# Substitutions in an antibody Fv against a muconolactone isomerase domain

The target is a muconolactone isomerase domain-containing protein from Nitrososphaeria.

Target sequence: MLYLITGEWIEDPTVSLQEYATLWDQMVRPSLETLSNTADEKKTGGVFAGQRAGVLILDVSSHEEVGRFLGSLPFFGRIKWNVTPLQSYRSAIERDSKALGGKG

Starting Fv, with its heavy chain (HC) and light chain (LC) each numbered sequentially: VH: QVQLQQSGPEVVKPGASVKMSCKASGYTFTSYIMHWVRQKPGQGLDWIGYIRPLLDYADYDEKFKGKATLTSDTSTSTAYMELSSLRSEDTAVYYCARPSSPAGGYFTFDYWGQGTLVTVSS VL: DIVMTQSPDSLAVSLGERVTMNCKSSQSVYFSLLKKNYLAWYQQKPGQSPKLLIYWASTRASGVPDRFSGSGSGTDFTLTISSVQAEDVAVYYCQQSYNLATFGGGTKLEIK

Folding the sequences together gives this model.
């Protein structure tokens, strides 16, 4: 099953520049490395240019597997996630074609 | 240095509620979730739930829904757990724990508080 | 829920001996997308909080001595202490993180 995943870094204005540098090393960079290894070669995701947000299309067997993947990312708790299951274009065509053909 | 300092022991009667605290230092409190784990006397470990302080969002193991309530105060870097309708079988040590990052993912617990003993006696 | 079963319940060994203890999950904790086993080992010494020893089944946590090693995949996992020291007296817990968190019942290690 395909899932569209978007994520946005939750800004906290109380976090200083020095604290962010520490978070970069400890959680942001390792998380982005995992995402790169998962998505870059397949061209199934990326960071929105100029933003602290990104997209990933993930092919897994269940919503639980999406949660398992995301929960393995060090910055999981700092990102606002949105997960949307996808239907194939072929399945949508077949469903709509059947519905329209029923009045024959 | 990451440190989790828990509140002191509690002795309460059946039917009462108790609220314990876990004060965090040495890291950015809002960037990590906080887990809670129970250990009954002479027994193993039971995961209770977690809170995401930045989102004020908590989730629980099924058997602790309605029993435990997790909250936090980001201005004091403190997580709280309230246990309600206490019974004798709720006598246990209750730990707060933070996940290791980047090492082990969100449900691998690298930093632990010292534990809060709750004794429920009739 | 994923049930974690540890064996044996207790062990008594002499200093310097090799020790193995086992952990079995009721379903696989291997995630093929990340190629990781979602299994950790903890040590709890008397009167202390648990301490993380091993994560991802075989990776030692920082500061953990080389005598501790983890192995296994899927449903069957082993913690090995190659040469037991006096300070290793503890209860050892396995824990799955494949679906939330579930701990095994523990294996108690004692010195003869």
């Amino acid at each position: 099953m395909l899932y569209l995943i978007t994520g946005e870094w939750i800004e906290d204005p109380t976090v200083s520049l020095q604290e962010y540098a520490t978070l970069w090393d400890q959680m942001v960079r390792p998380s982005l490395e995992t995402l790169s290894n998962t998505a870059d070669e397949k061209k199934t995701g990326g960071v929105f240019a100029g933003q602290r947000a990104g997209v990933l299309i993930l092919d897994v067997s269940s919503h639980e597997e999406v949660g398992r993947f995301l929960g393995s990312l060090p910055f999981f708790g700092r990102i606002k996630w949105n997960v949307t299951p996808l239907q194939s274009y072929r399945s949508a065509i077949e469903r709509d074609s059947k519905a329209l053909g029923g009045k024959g | 240095q990451v440190q989790l300092q828990q509140s002191g022991p509690e002795v309460v009667k059946p039917g009462a509620s108790v609220k314990m605290s876990c004060k965090a230092s040495g890291y950015t409190f809002t960037s990590y979730i906080m887990h809670w784990v129970r250990q009954k006397p002479g027994q193993g470990l039971d995961w209770i739930g977690y809170i995401r302080p930045l989102l004020d969002y908590a989730d629980y193991d099924e058997k602790f829904k309605g029993k435990a309530t997790l909250t936090s105060d980001t201005s004091t870097s403190t997580a709280y757990m309230e246990l309600s309708s206490l019974r004798s079988e709720d006598t246990a040590v209750y730990y707060c724990a933070r996940p290791s990052s980047p090492a082990g993912g969100y449900f691998t617990f690298d930093y632990w508080g010292q534990g809060t003993l709750v004794t429920v006696s009739s | 829920d994923i049930v974690m079963t540890q064996s044996p319940d207790s062990l008594a060994v002499s200093l310097g001996e090799r020790v193995t203890m086992n952990c079995k999950s009721s379903q696989s904790v291997y995630f093929s997308l990340l190629k990781k086993n979602y299994l950790a080992w903890y040590q709890q010494k008397p009167g202390q909080s648990p301490k993380l020893l091993i994560y991802w089944a075989s990776t030692r946590a920082s500061g953990v001595p080389d005598r501790f090693s983890g192995s296994g995949s899927g449903t069957d996992f082993t913690l090995t202490i190659s040469s037991v020291q006096a300070e290793d007296v503890a209860v050892y817990y396995c824990q799955q993180s494949y679906n939330l968190a579930t701990f095994g019942g523990g294996t108690k290690l004692e010195i003869k």

All structures and binding outcomes here come from computation rather than measurement.

## HC G105->N

Q: HC G105, in CDR-H3, only grazes target G71 and S72. Does G105->N disrupt the binder's association with the target?

A: No, predicted association is promoted, and this variant becomes the current lead. The asparagine rests against target S72, probably filling space that glycine, with no side chain, leaves empty.

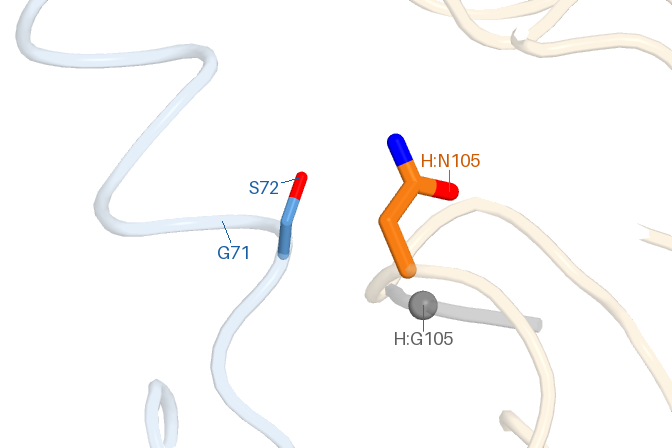
HC G105->N beside target G71 and S72, with the old residue in gray, the new one in orange and target residues in blue. Here and below, any dashes link polar atoms that lie close in one sampled model; the description keeps to bonds found in a majority of the models.

## HC S100->G

Q: HC S100, also in CDR-H3, makes no lasting contact with the target. Where does the S100->G variant stand relative to the current lead?

A: Ahead in predicted binding, so the substitution is kept. Glycine makes no lasting contact either, so contacts do not explain the gain. Extra backbone freedom may help the loop settle.

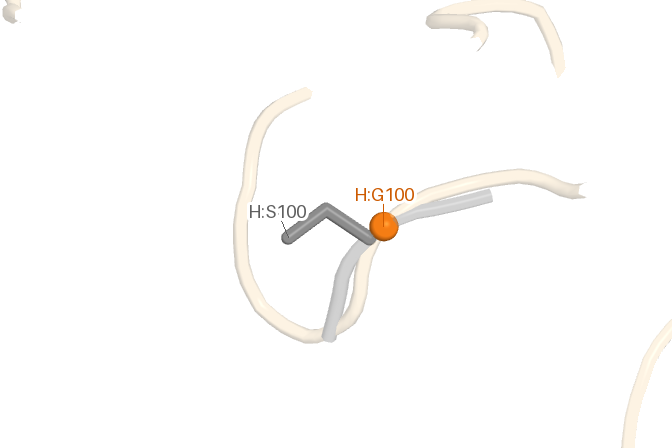
HC S100->G, with no target residue near enough to draw.

## HC R52->V

Q: HC R52, in CDR-H2, hydrogen-bonds to the backbone of target F76, G77 and I79 and lies against G77. Does R52->V compromise recognition of the target?

A: Yes, predicted recognition is severely compromised, and the current lead stays. The variant cannot be placed reliably on the target. A likely reason is that valine's short, nonpolar side chain can neither reach that backbone nor donate hydrogen bonds to it.

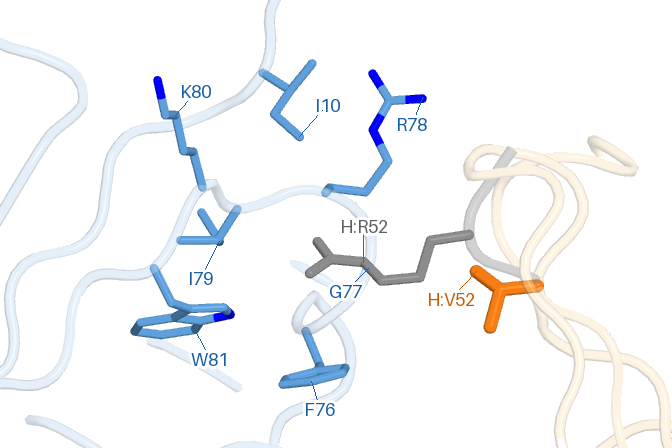
HC R52->V with target I10 and the stretch from F76 to W81.

## HC Y32->W

Q: HC Y32, in CDR-H1, hydrogen-bonds to target Q26 and leans on M27, both helix residues. How does Y32->W stack up against the current lead?

A: Roughly level in predicted binding, so tyrosine stays. Tryptophan touches both residues without the hydrogen bond, and HC T30 loses its bond to target R78. The broader ring may make up for these losses.

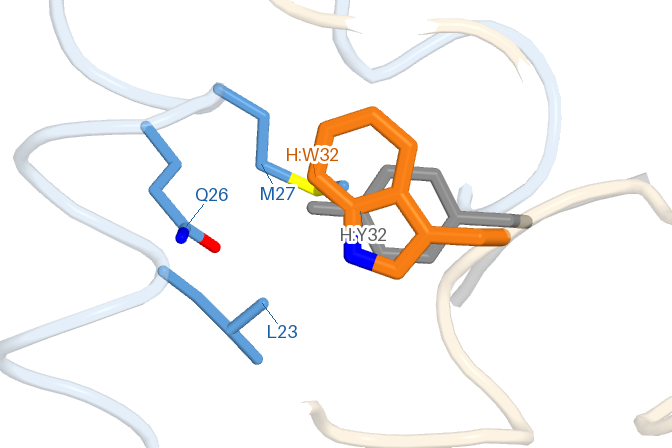
HC Y32->W with target L23, Q26 and M27.

## LC L34->I

Q: LC L34, in CDR-L1, sits against target F69. Suppose L34->I were present. Would the Fv become a poorer binder?

A: Yes, it is predicted to be a poorer one, and leucine is retained. Isoleucine still meets target F69, but LC Y38 trades its hydrogen bond to target S72 for one to the R68 backbone. Branching nearer the main chain may nudge this neighbor out of position.

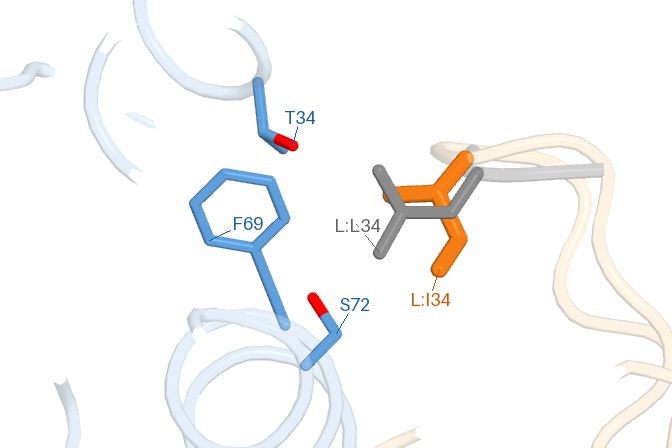
LC L34->I with target T34, F69 and S72.

## LC Y38->L

Q: LC Y38, in CDR-L1, lies against target R68 and hydrogen-bonds to S72. Does Y38->L disrupt association?

A: Yes, modelled association is badly disrupted, and the substitution is dropped. Leucine still touches target R68 but has no hydroxyl for S72. Losing that bond, along with a flat ring suited to lying against arginine, probably accounts for the decline.

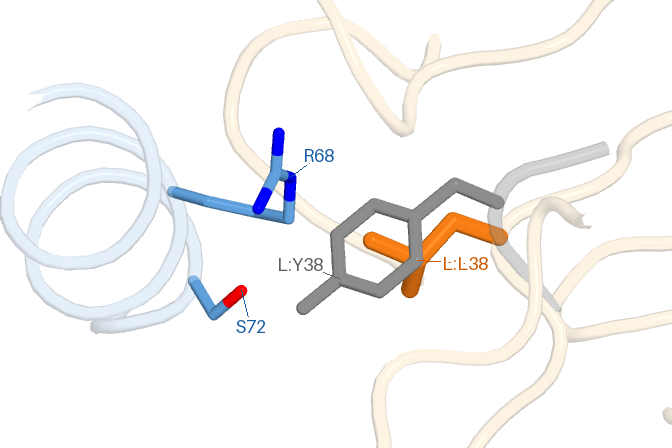
LC Y38->L with target R68 and S72.

## LC F31->I

Q: LC F31, in CDR-L1, covers E65, R68 and F69 on a target helix. Where does the F31->I variant stand relative to the current lead?

A: Far behind in predicted binding, so phenylalanine remains. Isoleucine reaches only target R68, and LC Y38 loses its hold on R68 and S72. A new hydrogen bond from LC Y98 to target R68 does not compensate. The phenyl ring appears both to span the helix and to support LC Y38.

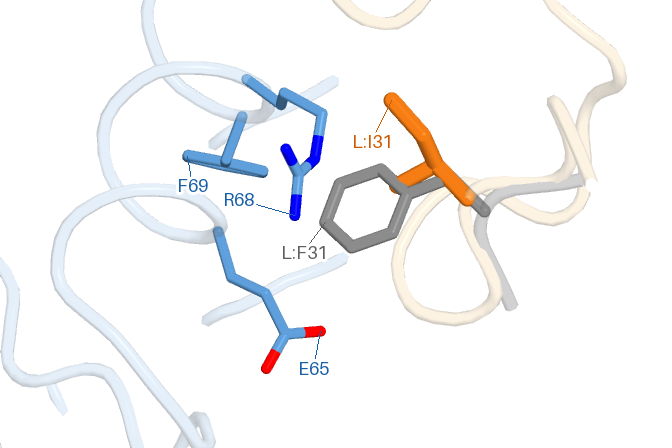
LC F31->I with target E65, R68 and F69.

## HC Y32->R

Q: HC Y32 still bonds to target Q26 and touches M27. Does Y32->R compromise recognition?

A: Yes, computed recognition suffers greatly, and the current lead is unchanged. Arginine preserves both contacts, but its surroundings shift. HC T30 and S31 lose hydrogen bonds to target R78, HC T28 leaves target L23 and bonds to E19, and HC L54 picks up target D12. Since tryptophan is tolerated here, the site seems to prefer an aromatic ring to a flexible, charged chain.

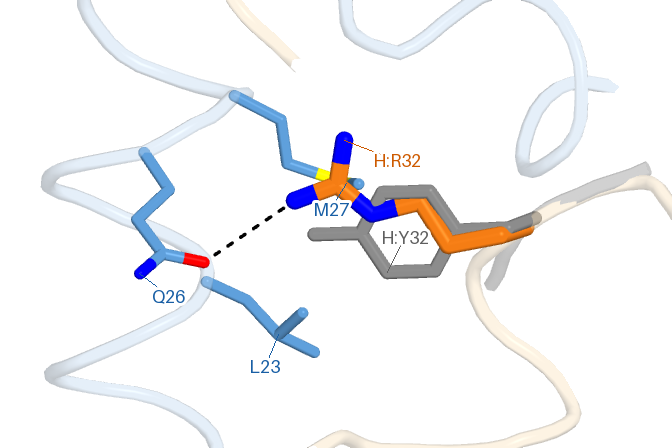
HC Y32->R with target L23, Q26 and M27.

## HC I33->D, S101->T and N105->L

Q: HC I33, in CDR-H1, just brushes target G77. In CDR-H3, HC S101 hydrogen-bonds to the backbone of target Q26, and HC N105 rests on target S72. How does a variant combining I33->D, S101->T and N105->L stack up against the current lead?

A: Far behind it in predicted binding, and none of the three is kept. No dependable bound arrangement emerges. Burying aspartate's charge in place of isoleucine could be costly, but the effects of the substitutions cannot be separated.

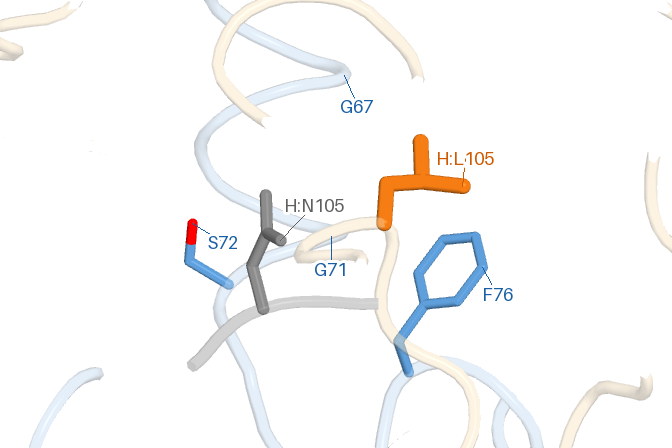
HC N105->L, with the variant overlaid on the earlier design's pose, near target G67, G71, S72 and F76.

## LC Y98->E

Q: LC Y98, in CDR-L3, lies along target R68 and hydrogen-bonds to it through its own backbone. Suppose Y98->E were present. Would the Fv bind more poorly?

A: Yes, it is expected to bind far more poorly, so tyrosine stays. Glutamate touches target R68 and forms a salt bridge with it, but the backbone bond disappears, as does the contact between LC Y38 and that arginine. An exposed charge pair competes with water and may be worth less than aromatic rings around the arginine.

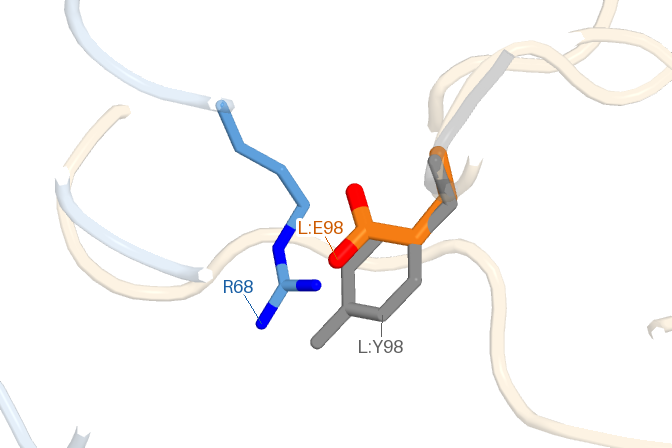
LC Y98->E with target R68.

## HC T28->I, L54->I and S101->P

Q: HC T28, in CDR-H1, touches target L23. HC L54, in CDR-H2, touches target I10 and R78, and HC S101 bonds to the backbone of target Q26. Do T28->I, L54->I and S101->P together disrupt association?

A: No, predicted association is promoted, and all three enter the current lead. HC I28 spreads over target V15, E19 and L23, while HC P101 exchanges the hydrogen bond for contact with target M27 and P74. HC I54 keeps only target I10, and HC T30 loses its bond to target R78. Wider nonpolar contact and a stiffer CDR-H3 may outweigh the losses, though no single substitution can be credited.

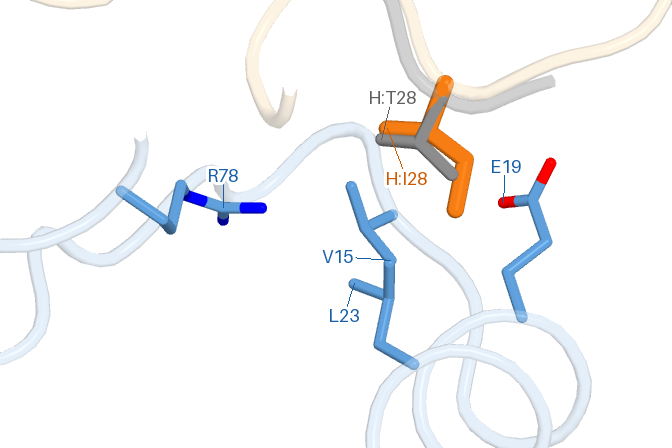
HC T28->I with target V15, E19, L23 and R78.

## HC R52->Y

Q: HC R52 continues to bond to the backbone of target F76, G77 and I79. Where does the R52->Y variant stand relative to the current lead?

A: Behind it in modelled binding, so arginine is retained. Tyrosine bonds to the backbone of target F76 and I79 and lies against F76 and G77, but makes no bond to G77. Its reach and hydroxyl may explain why it costs less than valine does.

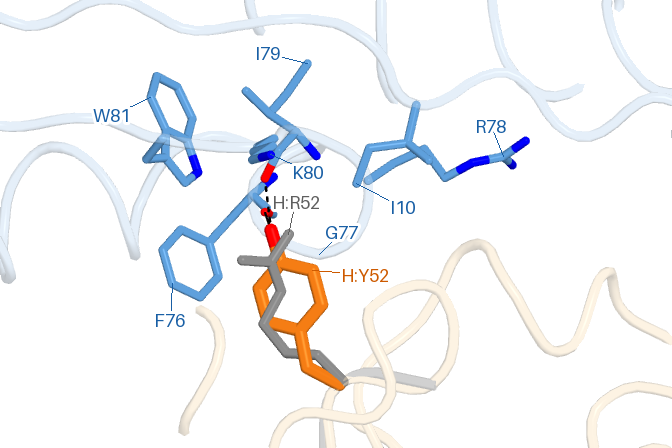
HC R52->Y with target I10 and F76 through W81.

## HC R52->K

Q: Consider the same arginine and its bonds to the target backbone. Does HC R52->K compromise recognition?

A: No, predicted recognition is essentially unaffected, and the current lead stands. Lysine makes the same contacts as tyrosine, while HC T30 gains contact with target D12 and HC L55 with target K80. The bond to target G77 therefore looks dispensable. What lysine shares with arginine is a long, flexible, positive side chain, which plausibly suits backbone carbonyl oxygens.

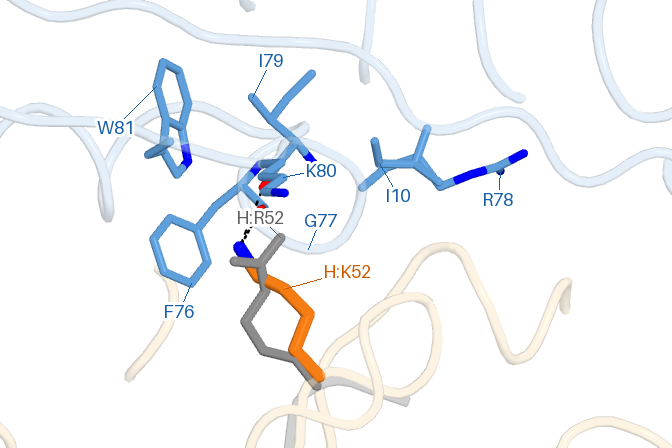
HC R52->K with target I10 and F76 through W81.

## LC F31->L

Q: LC F31 spans target E65, R68 and F69. How does F31->L stack up against the current lead?

A: Behind it in predicted binding, and it is not adopted. Leucine touches only target E65, and LC Y38 loses contact with target R68. Neither aliphatic replacement seems broad enough to stand in for the ring. Here LC Y38 keeps its bond to target S72, perhaps explaining a milder loss than with isoleucine.

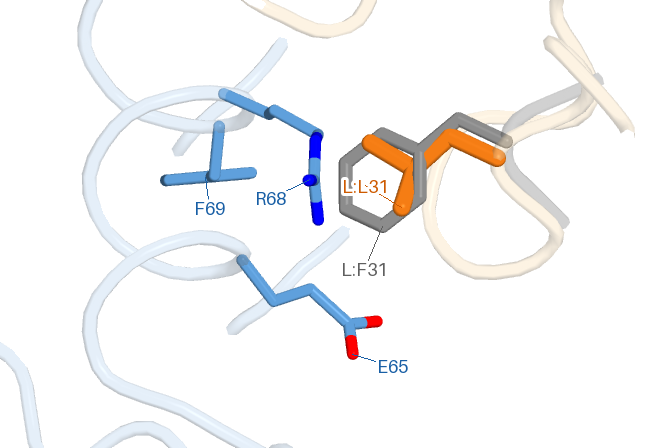
LC F31->L with target E65, R68 and F69.

## HC Y106->I

Q: HC Y106, in CDR-H3, nestles against target G71 and F76, with a backbone-to-backbone hydrogen bond to G71. Suppose Y106->I were present. Would the Fv become a poorer binder?

A: No, it is predicted to be about as good as before, and tyrosine stays. Isoleucine preserves all these contacts, suggesting that nonpolar bulk matters here more than the ring or hydroxyl.

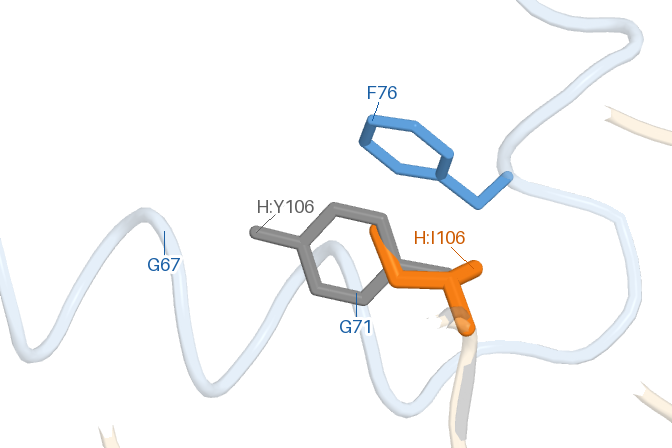
HC Y106->I with target G67, G71 and F76.

## HC Y106->E

Q: Start again from HC Y106, set against target G71 and F76. Does Y106->E disrupt association?

A: Yes, predicted association is heavily disrupted, and the substitution is discarded. Glutamate only skims target G71, F76 and G77, and the backbone bond is gone. HC R52 also loses its bond to target G77, although HC S31 gains contact with target R78. A carboxylate probably gets too little in return for shedding water against this nonpolar patch.

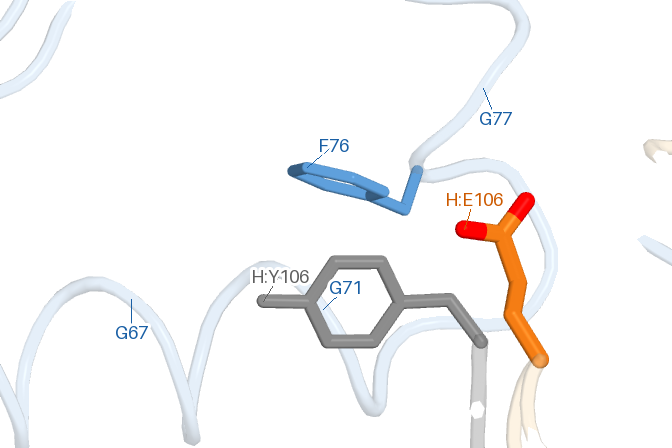
HC Y106->E with target G67, G71, F76 and G77.

## The resulting design and what the target favors

The best design overall carries HC T28->I, L54->I, S100->G, S101->P and G105->N, with the LC unchanged. It is predicted to bind far better than the starting Fv, and its interface is modelled with confidence.

Its sequence: VH: QVQLQQSGPEVVKPGASVKMSCKASGYIFTSYIMHWVRQKPGQGLDWIGYIRPILDYADYDEKFKGKATLTSDTSTSTAYMELSSLRSEDTAVYYCARPGPPAGNYFTFDYWGQGTLVTVSS VL: DIVMTQSPDSLAVSLGERVTMNCKSSQSVYFSLLKKNYLAWYQQKPGQSPKLLIYWASTRASGVPDRFSGSGSGTDFTLTISSVQAEDVAVYYCQQSYNLATFGGGTKLEIK

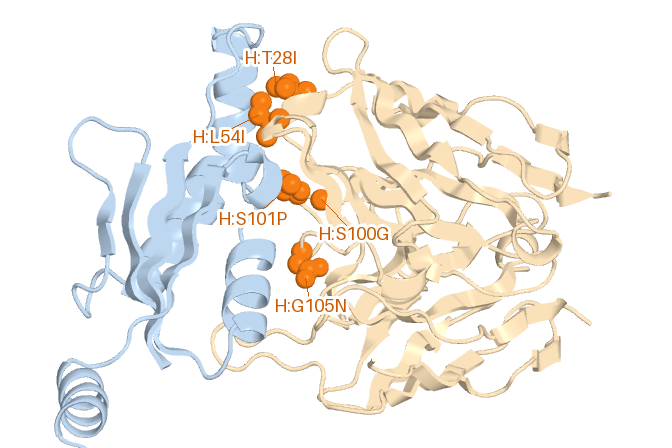
The whole final complex, with the target in pale blue, the binder in pale orange and side chains that differ from the start as orange spheres.

Against the target helix from E65 to S72, the predictions favor aromatic side chains: phenylalanine at LC 31 and tyrosine at LC 38 and 98, supported by leucine at LC 34. The target backbone at F76 and I79 is best served by a long, positive hydrogen-bond donor at HC 52, either arginine or lysine. Target Q26 and M27 favor an aromatic ring at HC 32, while target G71 and F76 accept either tyrosine or isoleucine at HC 106.

Around these anchors, the predictions favor asparagine over glycine at HC 105, glycine over serine at HC 100 and, as a group, isoleucines at HC 28 and 54 with proline at HC 101.

They argue against aliphatic replacements at LC 31 and 38, isoleucine at LC 34, valine or tyrosine at HC 52, and arginine at HC 32. They also disfavor glutamate at HC 106 and at LC 98, even though the latter forms a salt bridge.